The target is an RNA-binding S4 domain-containing protein from Actinomycetes.

Target sequence: MSESVRVDAWLWAVRVYKTRSAATTACRAGHVRIGGDKAKAAQPVRIGDEVRIRIAGFDRILIVRQLLVKRVGAPLAALAAE

Starting binder: SEEDEFDFEDKVKYEYLFARRMGISPEELIELFKKSDDEEDKRILPLFEEFVKSGNFEEFLKRR

In silico complex, binder last:
């Protein structure tokens, strides 16, 4: 029903990971969670979804504010993920 | 090469179209990039400015 984007693509687009491959690998390694569950790399995210990312032993929680399918500069990335 | 230039053009178009959806003008977007400390943003900024000045971007915006 609503628009969605693969979580691995979204994470790359908002600059959490430097490459698509790094984002996909992080999902497969269990470093990305949605709703408390391990996120599959292809799992769709929608505006309002909460994405939890484990990086360097710390958790970061991002809220999907905008859907992106291509990588953007840091200013727009900051607006698309809280 | 022309393929490299084309890749940058597509990137600039996507960024400005998305900025427009967010209510951000091309001038405002450029100012945001000027304030960025990100190395990727610093490298891309001159390309954004030149694309806007080229006239091809203006024609693209008119059709949208």
């Amino acid at each position: 029903m609503s628009e969605s984007v693969r979580v691995d693509a979204w994470l790359w687009a908002v600059r959490v990971y430097k490459t698509r491959s790094a984002a996909t690998t992080a999902c497969r390694a269990g470093h990305v969670r949605i709703g408390g569950d391990k996120a599959k790399a292809a799992q769709p995210v929608r505006i309002g979804d909460e994405v939890r990312i484990r990086i360097a032993g710390f958790d970061r929680i991002l809220i999907v504010r905008q859907l992106l399918v291509k990588r953007v500069g840091a200013p727009l990335a900051a607006l698309a993920a809280e | 090469s022309e393929e490299d230039e084309f890749d940058f053009e597509d990137k600039v178009k996507y960024e400005y179209l998305f900025a427009r959806r967010m209510g951000i003008s091309p001038e405002e977007l450029i100012e945001l990039f000027k304030k960025s400390d990100d190395e990727e943003d610093k490298r891309i900024l001159p390309l954004f400015e030149e694309f806007v000045k080229s006239g091809n971007f203006e024609e693209f915006l008119k059709r949208r």

Every structure here, and every gain, loss or neutral result, is a computational estimate rather than a measurement.

The first mutant puts isoleucine in place of the binder's Tyr14, leucine in place of Glu15 and tryptophan in place of Leu32. In the starting design, our initial reference, Tyr14 lies against target Leu68, Val69, Lys70 and Val72 and hydrogen-bonds to the Val69 backbone. Glu15 touches target Val72 and Leu76 and hydrogen-bonds to the Gly73 backbone, while Leu32 meets target Pro75. Predicted affinity falls sharply, and no reliable binding mode emerges. Losing both polar side chains may matter, but the substitutions cannot be separated.

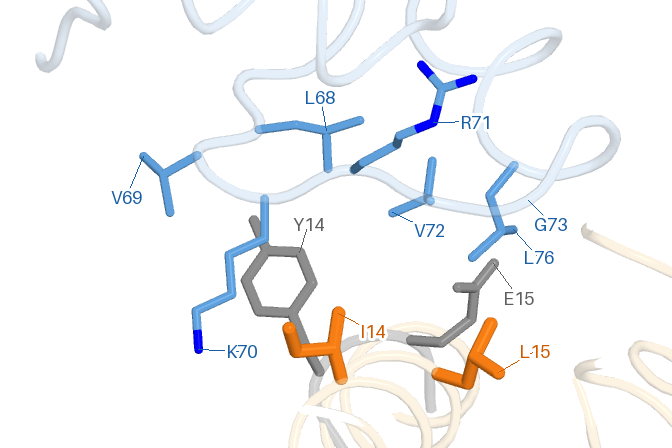
Isoleucine at binder position 14 and leucine at 15, overlaid on the reference pose near target Leu68 to Gly73, with old side chains gray, new ones orange and target residues blue. The close-ups each come from a single predicted structure, whose polar contacts are dashed; the description keeps to bonds found in a majority of the models.

Aspartate in place of Tyr14, alone, removes the ring from that same target stretch. Predicted affinity is essentially unchanged, and the reference stays. Asp14 forms a salt bridge with target Lys70, binder Phe18 shifts from target Gln66 and Leu76 to Val72, and binder Arg21 gains a hydrogen bond to the target's Leu67 backbone. The new interactions plausibly offset the lost ones.

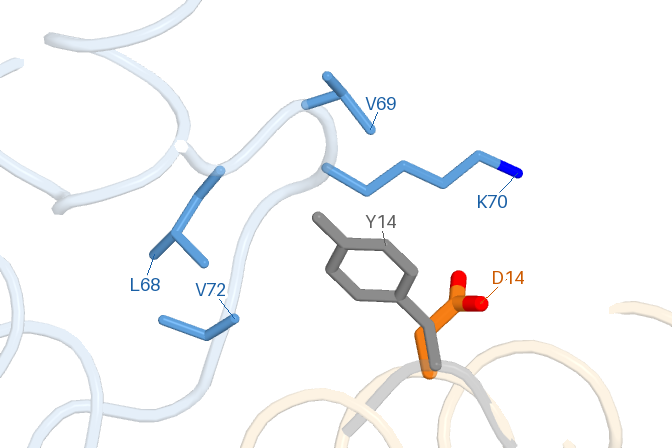
Aspartate in place of Tyr14, beside target Leu68, Val69, Lys70 and Val72.

Next come leucine in place of Glu15, tyrosine in place of Phe33 and aspartate in place of Glu40. Glu15 bonds to the target's Gly73 backbone, Phe33 rests on target Gly73 and Pro75, and Glu40 pairs with target Arg15 and Arg71. This mutant scores far below the reference and cannot be placed with confidence. Leu15 is a suspect again, since its side chain cannot hydrogen-bond.

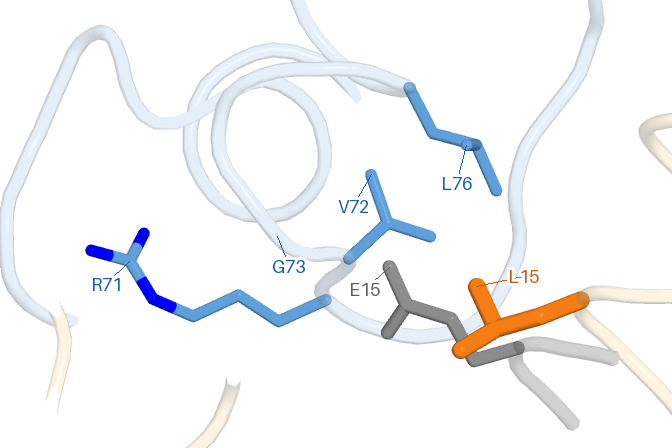
Leucine in place of Glu15, near target Arg71, Val72, Gly73 and Leu76.

Aspartate in place of Tyr14 returns with methionine in place of Ile24 and aspartate in place of Glu40. Ile24, in a loop, only grazes target Leu76 and Leu79, whereas Glu40 reaches the target arginines. The combination is computed to be strongly unfavorable, with no dependable complex. Asp14 is tolerated alone, so the other changes, or their interplay with it, are likely responsible.

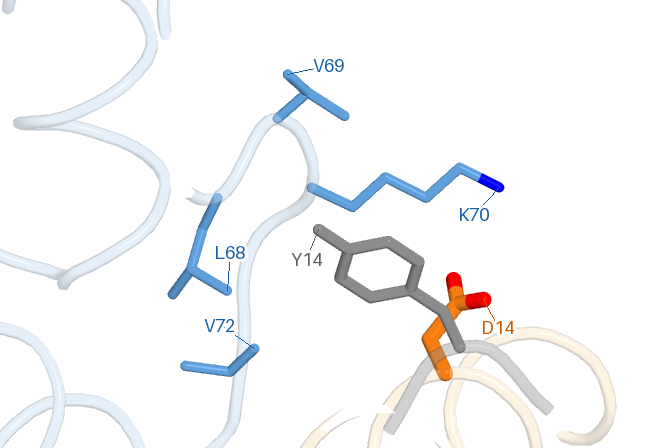
Aspartate in place of Tyr14 in this triple mutant, with target Leu68, Val69, Lys70 and Val72.

Another mutant has threonine in place of Tyr14, lysine in place of Glu15 and leucine in place of Glu40, changing the partners of target Val69, Gly73 and the arginines. Predicted affinity decreases steeply, and the binder's position is uncertain. Removing acids and adding a lysine may suit this basic part of the target poorly.

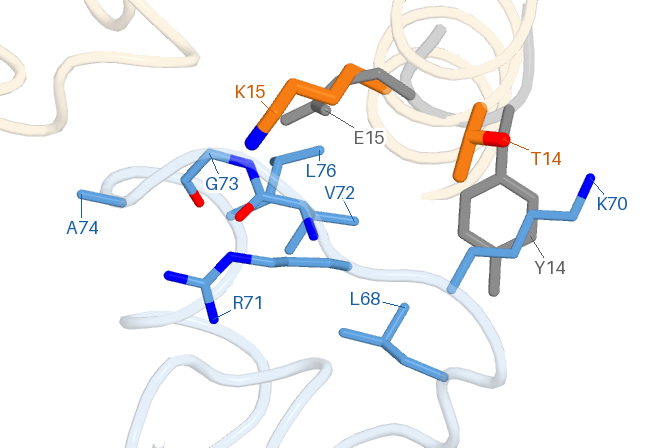
Threonine at binder position 14 and lysine at 15, overlaid on the reference pose near target Lys70 to Ala74.

Threonine in place of Asp41 alters a third-helix residue that sits against target Gly73 and hydrogen-bonds to the Ala74 backbone. The mutant scores far below the reference. There is no trustworthy pose to inspect, but a short, branched threonine probably cannot reproduce the carboxylate's bond to the backbone.

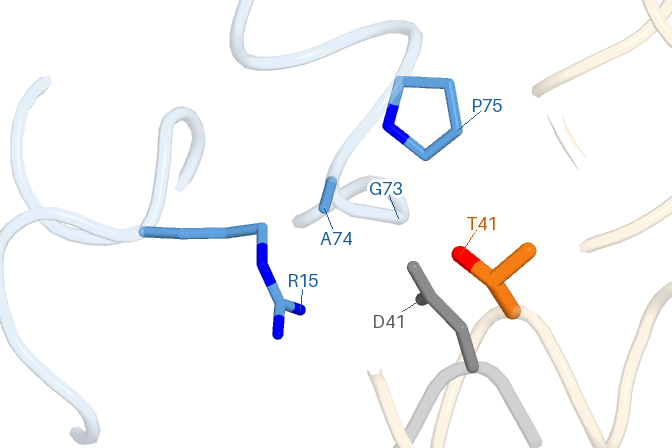
Threonine in place of Asp41, with target Arg15, Gly73, Ala74 and Pro75.

Asparagine in place of Glu15 shortens and neutralizes the first-helix side chain facing target Val72, Gly73 and Leu76. Predicted affinity rises, and this becomes the reference. Asn15 keeps the packing and the Gly73 backbone bond, and binder Phe33 now also reaches target Leu76. A compact amide may let the surfaces settle closer while preserving the polar link.

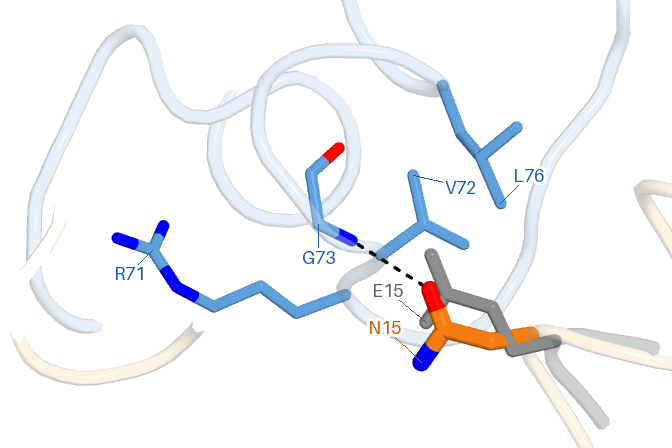
Asparagine in place of Glu15, with target Arg71, Val72, Gly73 and Leu76.

On that background, glutamine in place of Ala19 enlarges a first-helix residue touching target Leu76. The substitution is computed to be highly unfavorable, leaving no convincing complex. The likely explanation is too little room for a long polar side chain against that leucine.

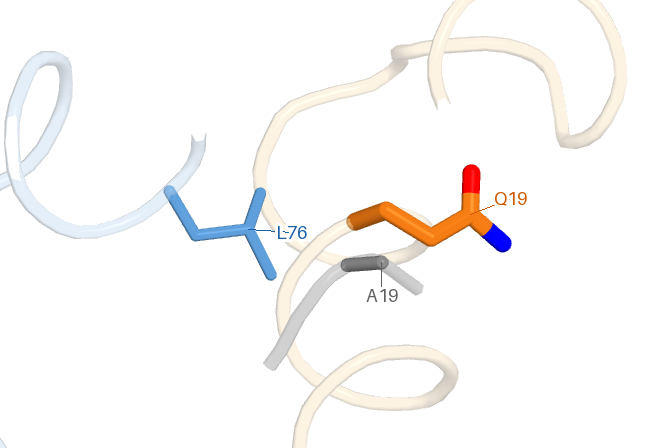
Glutamine in place of Ala19, next to target Leu76.

Histidine in place of Phe18 comes with methionine in place of Leu32 and asparagine in place of Glu40. Phe18 covers target Gln66, Leu68 and Leu76, Leu32 meets target Pro75, and Glu40 pairs with the target arginines. Predicted affinity falls a long way. His18 retains only Leu68 and Asn40 has no lasting partner, although Met32 touches target Pro75 and Leu79. Lost hydrophobic cover and lost charge pairing could both contribute.

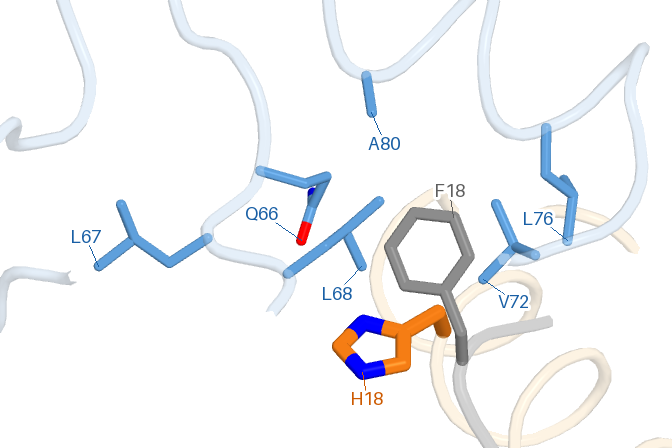
Histidine in place of Phe18, with target Gln66, Leu68, Val72 and Leu76.

Arginine in place of Asp10 reverses a charge that forms a salt bridge with target Lys70. The mutant scores about level with the reference and is not kept. Arg10 makes no stable target contact, which suggests that this bridge contributes little, as is common for solvent-exposed ion pairs.

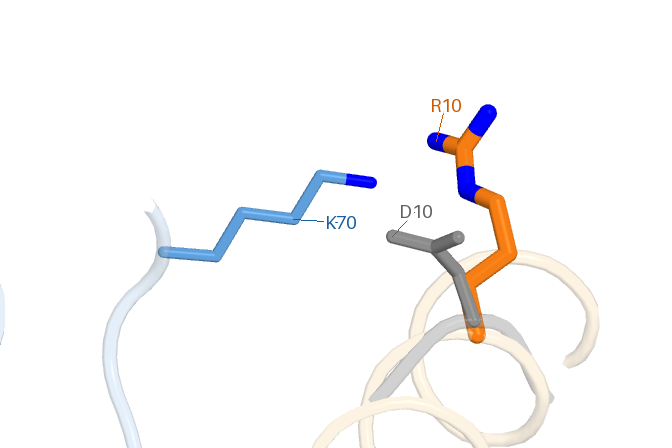
Arginine in place of Asp10, near target Lys70.

Now take glutamine in place of Arg21, methionine in place of Phe33 and asparagine in place of Asp38. Arg21 bonds to the target's Leu67 backbone, Phe33 covers target Gly73, Pro75 and Leu76, and Asp38 pairs with target Arg15. A large decrease in predicted affinity follows, without a credible binding mode. Exchanging a rigid ring for a flexible chain may hurt, though nothing isolates that effect.

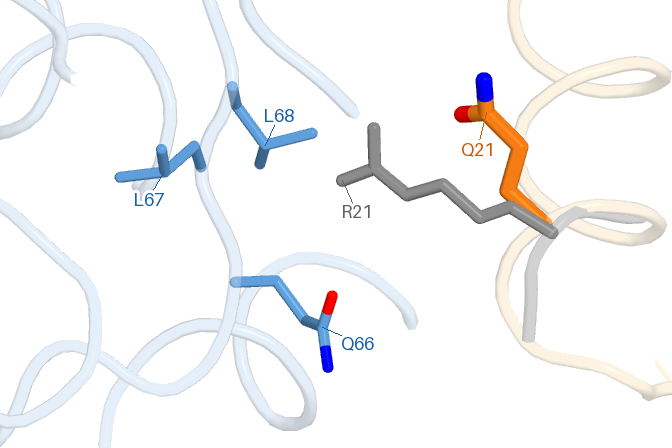
Glutamine in place of Arg21, overlaid on the reference pose by target Gln66, Leu67 and Leu68.

Aspartate in place of Tyr14 is then combined with phenylalanine in place of Tyr16 and valine in place of Asp38. Tyr14 lies along the target's Leu68 to Val72 stretch, Tyr16 has no persistent target contact, and the loop residue Asp38 pairs with target Arg15. Predicted affinity increases, and all three substitutions join Asn15 in the reference. Asp14 touches target Lys70, Phe16 stays off the interface, and Val38 brushes target Arg15 and Ala74. Binder Phe18 adds target Val72, and binder Ser36 meets target Pro75. Since Asp14 alone is neutral in the starting design, the gain may reflect a joint adjustment of the packing.

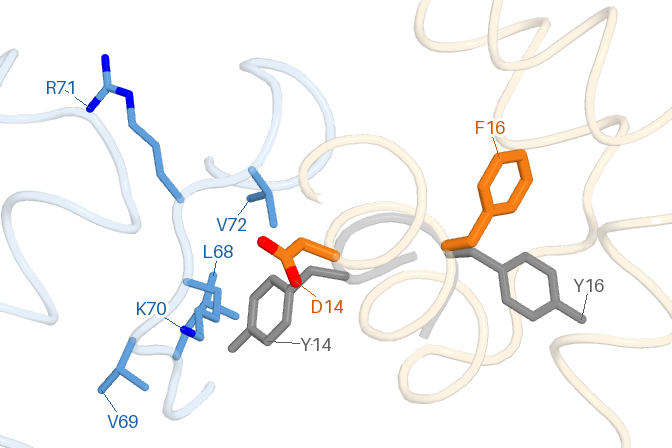
Aspartate in place of Tyr14 and phenylalanine in place of Tyr16, with target Leu68 to Val72.

The next mutant carries alanine in place of Phe18, methionine in place of Leu32 and alanine in place of Leu45. Phe18 now spans target Gln66, Leu68, Val72 and Leu76, Leu32 touches target Pro75, and Leu45 has no regular target partner. It scores below the reference. Met32 keeps the proline contact, but Ala18 hardly reaches the hydrophobic patch. The missing ring is a plausible cause, although Ala45 may share the blame.

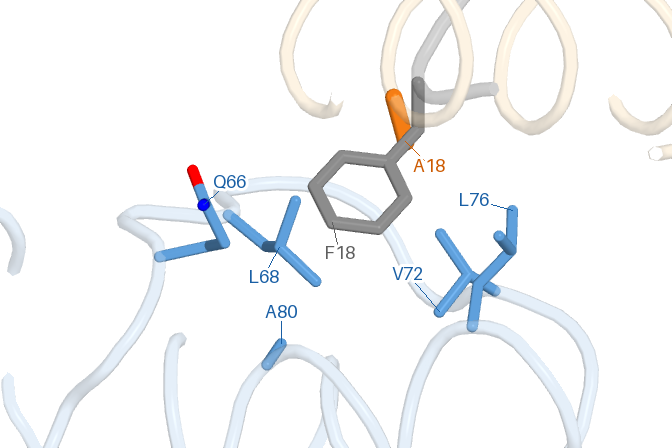
Alanine in place of Phe18, with target Gln66, Leu68, Val72 and Leu76.

Leucine in place of Phe18, tryptophan in place of Phe33 and glutamate in place of Asp41 change the residues facing the target's Leu68 patch and Gly73 to Leu76 segment. The set is computed to be very unfavorable, and the pose is unresolved. Each substitution preserves broad chemical character, so size and shape probably matter at one or more of these sites.

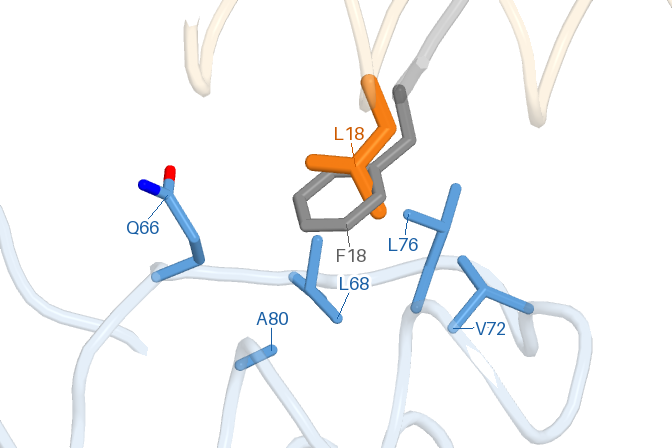
Leucine in place of Phe18, with target Gln66, Leu68, Val72 and Leu76.

Arginine in place of Lys13, valine in place of Ile30 and alanine in place of Leu45 all affect residues without sustained target contact. Predicted affinity falls. The replacements also stay off the target, and binder Ser36 loses target Pro75. The contacts explain little here, but smaller hydrophobic side chains might loosen the binder's own fold.

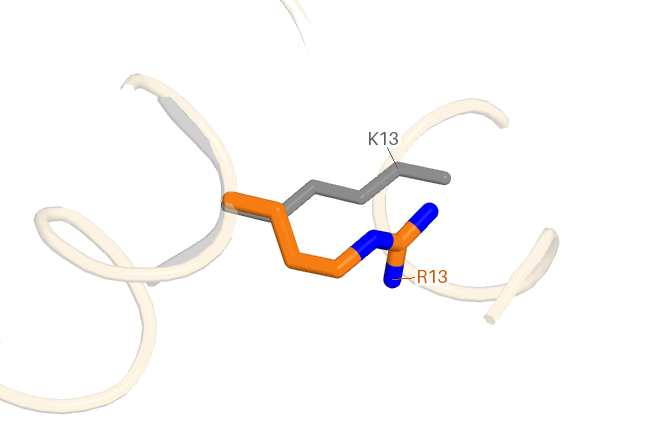
Arginine in place of Lys13, with no target residue close enough to draw.

Serine in place of Asp41 puts a small hydroxyl where the carboxylate meets target Gly73 and the Ala74 backbone. Predicted affinity decreases greatly. Ser41 only skims target Ala74 and Pro75, without the backbone bond. Binder Arg21 also loses its bond to target Gln66, and binder Leu32 leaves target Pro75, suggesting that Asp41 helps position the wider interface.

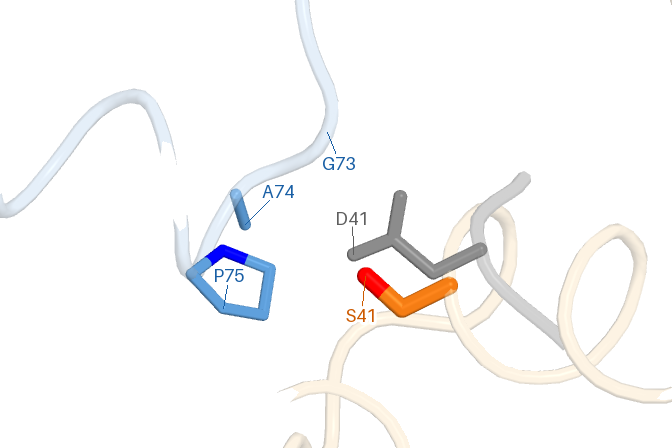
Serine in place of Asp41, with target Gly73, Ala74 and Pro75.

The best design overall carries Asp14, Asn15, Phe16 and Val38. It scores far above the starting binder and has a confidently predicted interface.

Final binder: SEEDEFDFEDKVKDNFLFARRMGISPEELIELFKKSDVEEDKRILPLFEEFVKSGNFEEFLKRR

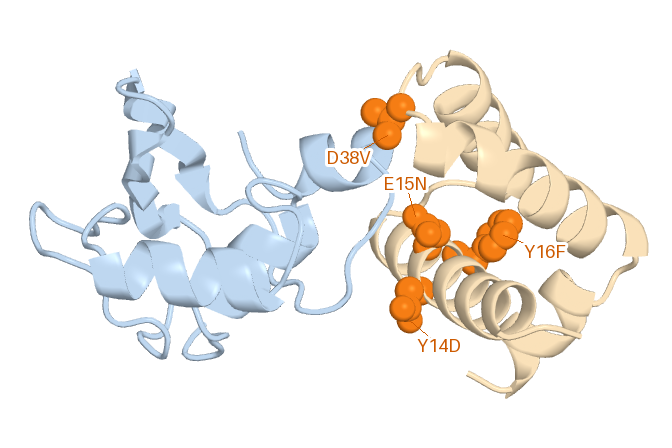
The final complex, with the target pale blue, the binder pale orange and side chains that differ from the start as orange spheres.

The predictions favor a binder that meets the target's Gly73 and Ala74 backbone with short polar side chains: asparagine at 15 and aspartate at 41, where neither serine nor threonine substitutes. Around these they favor hydrophobic cover, with binder Phe18 over target Leu68, Val72 and Leu76, and binder Leu29, Leu32 and Phe33 around target Pro75 and Leu76. The best model also keeps binder Arg21 bonded to target Gln66 and Leu67, and binder Glu40 paired with target Arg15, though neither is tested alone.

Binder position 14 accepts tyrosine or aspartate, and the salt bridges from 10 and 38 appear dispensable. The predictions argue against a long polar residue at 19. Less directly, because the evidence comes from combined substitutions, they also discourage leucine or lysine at 15, replacing the rings at 18 and 33, and trimming Leu45.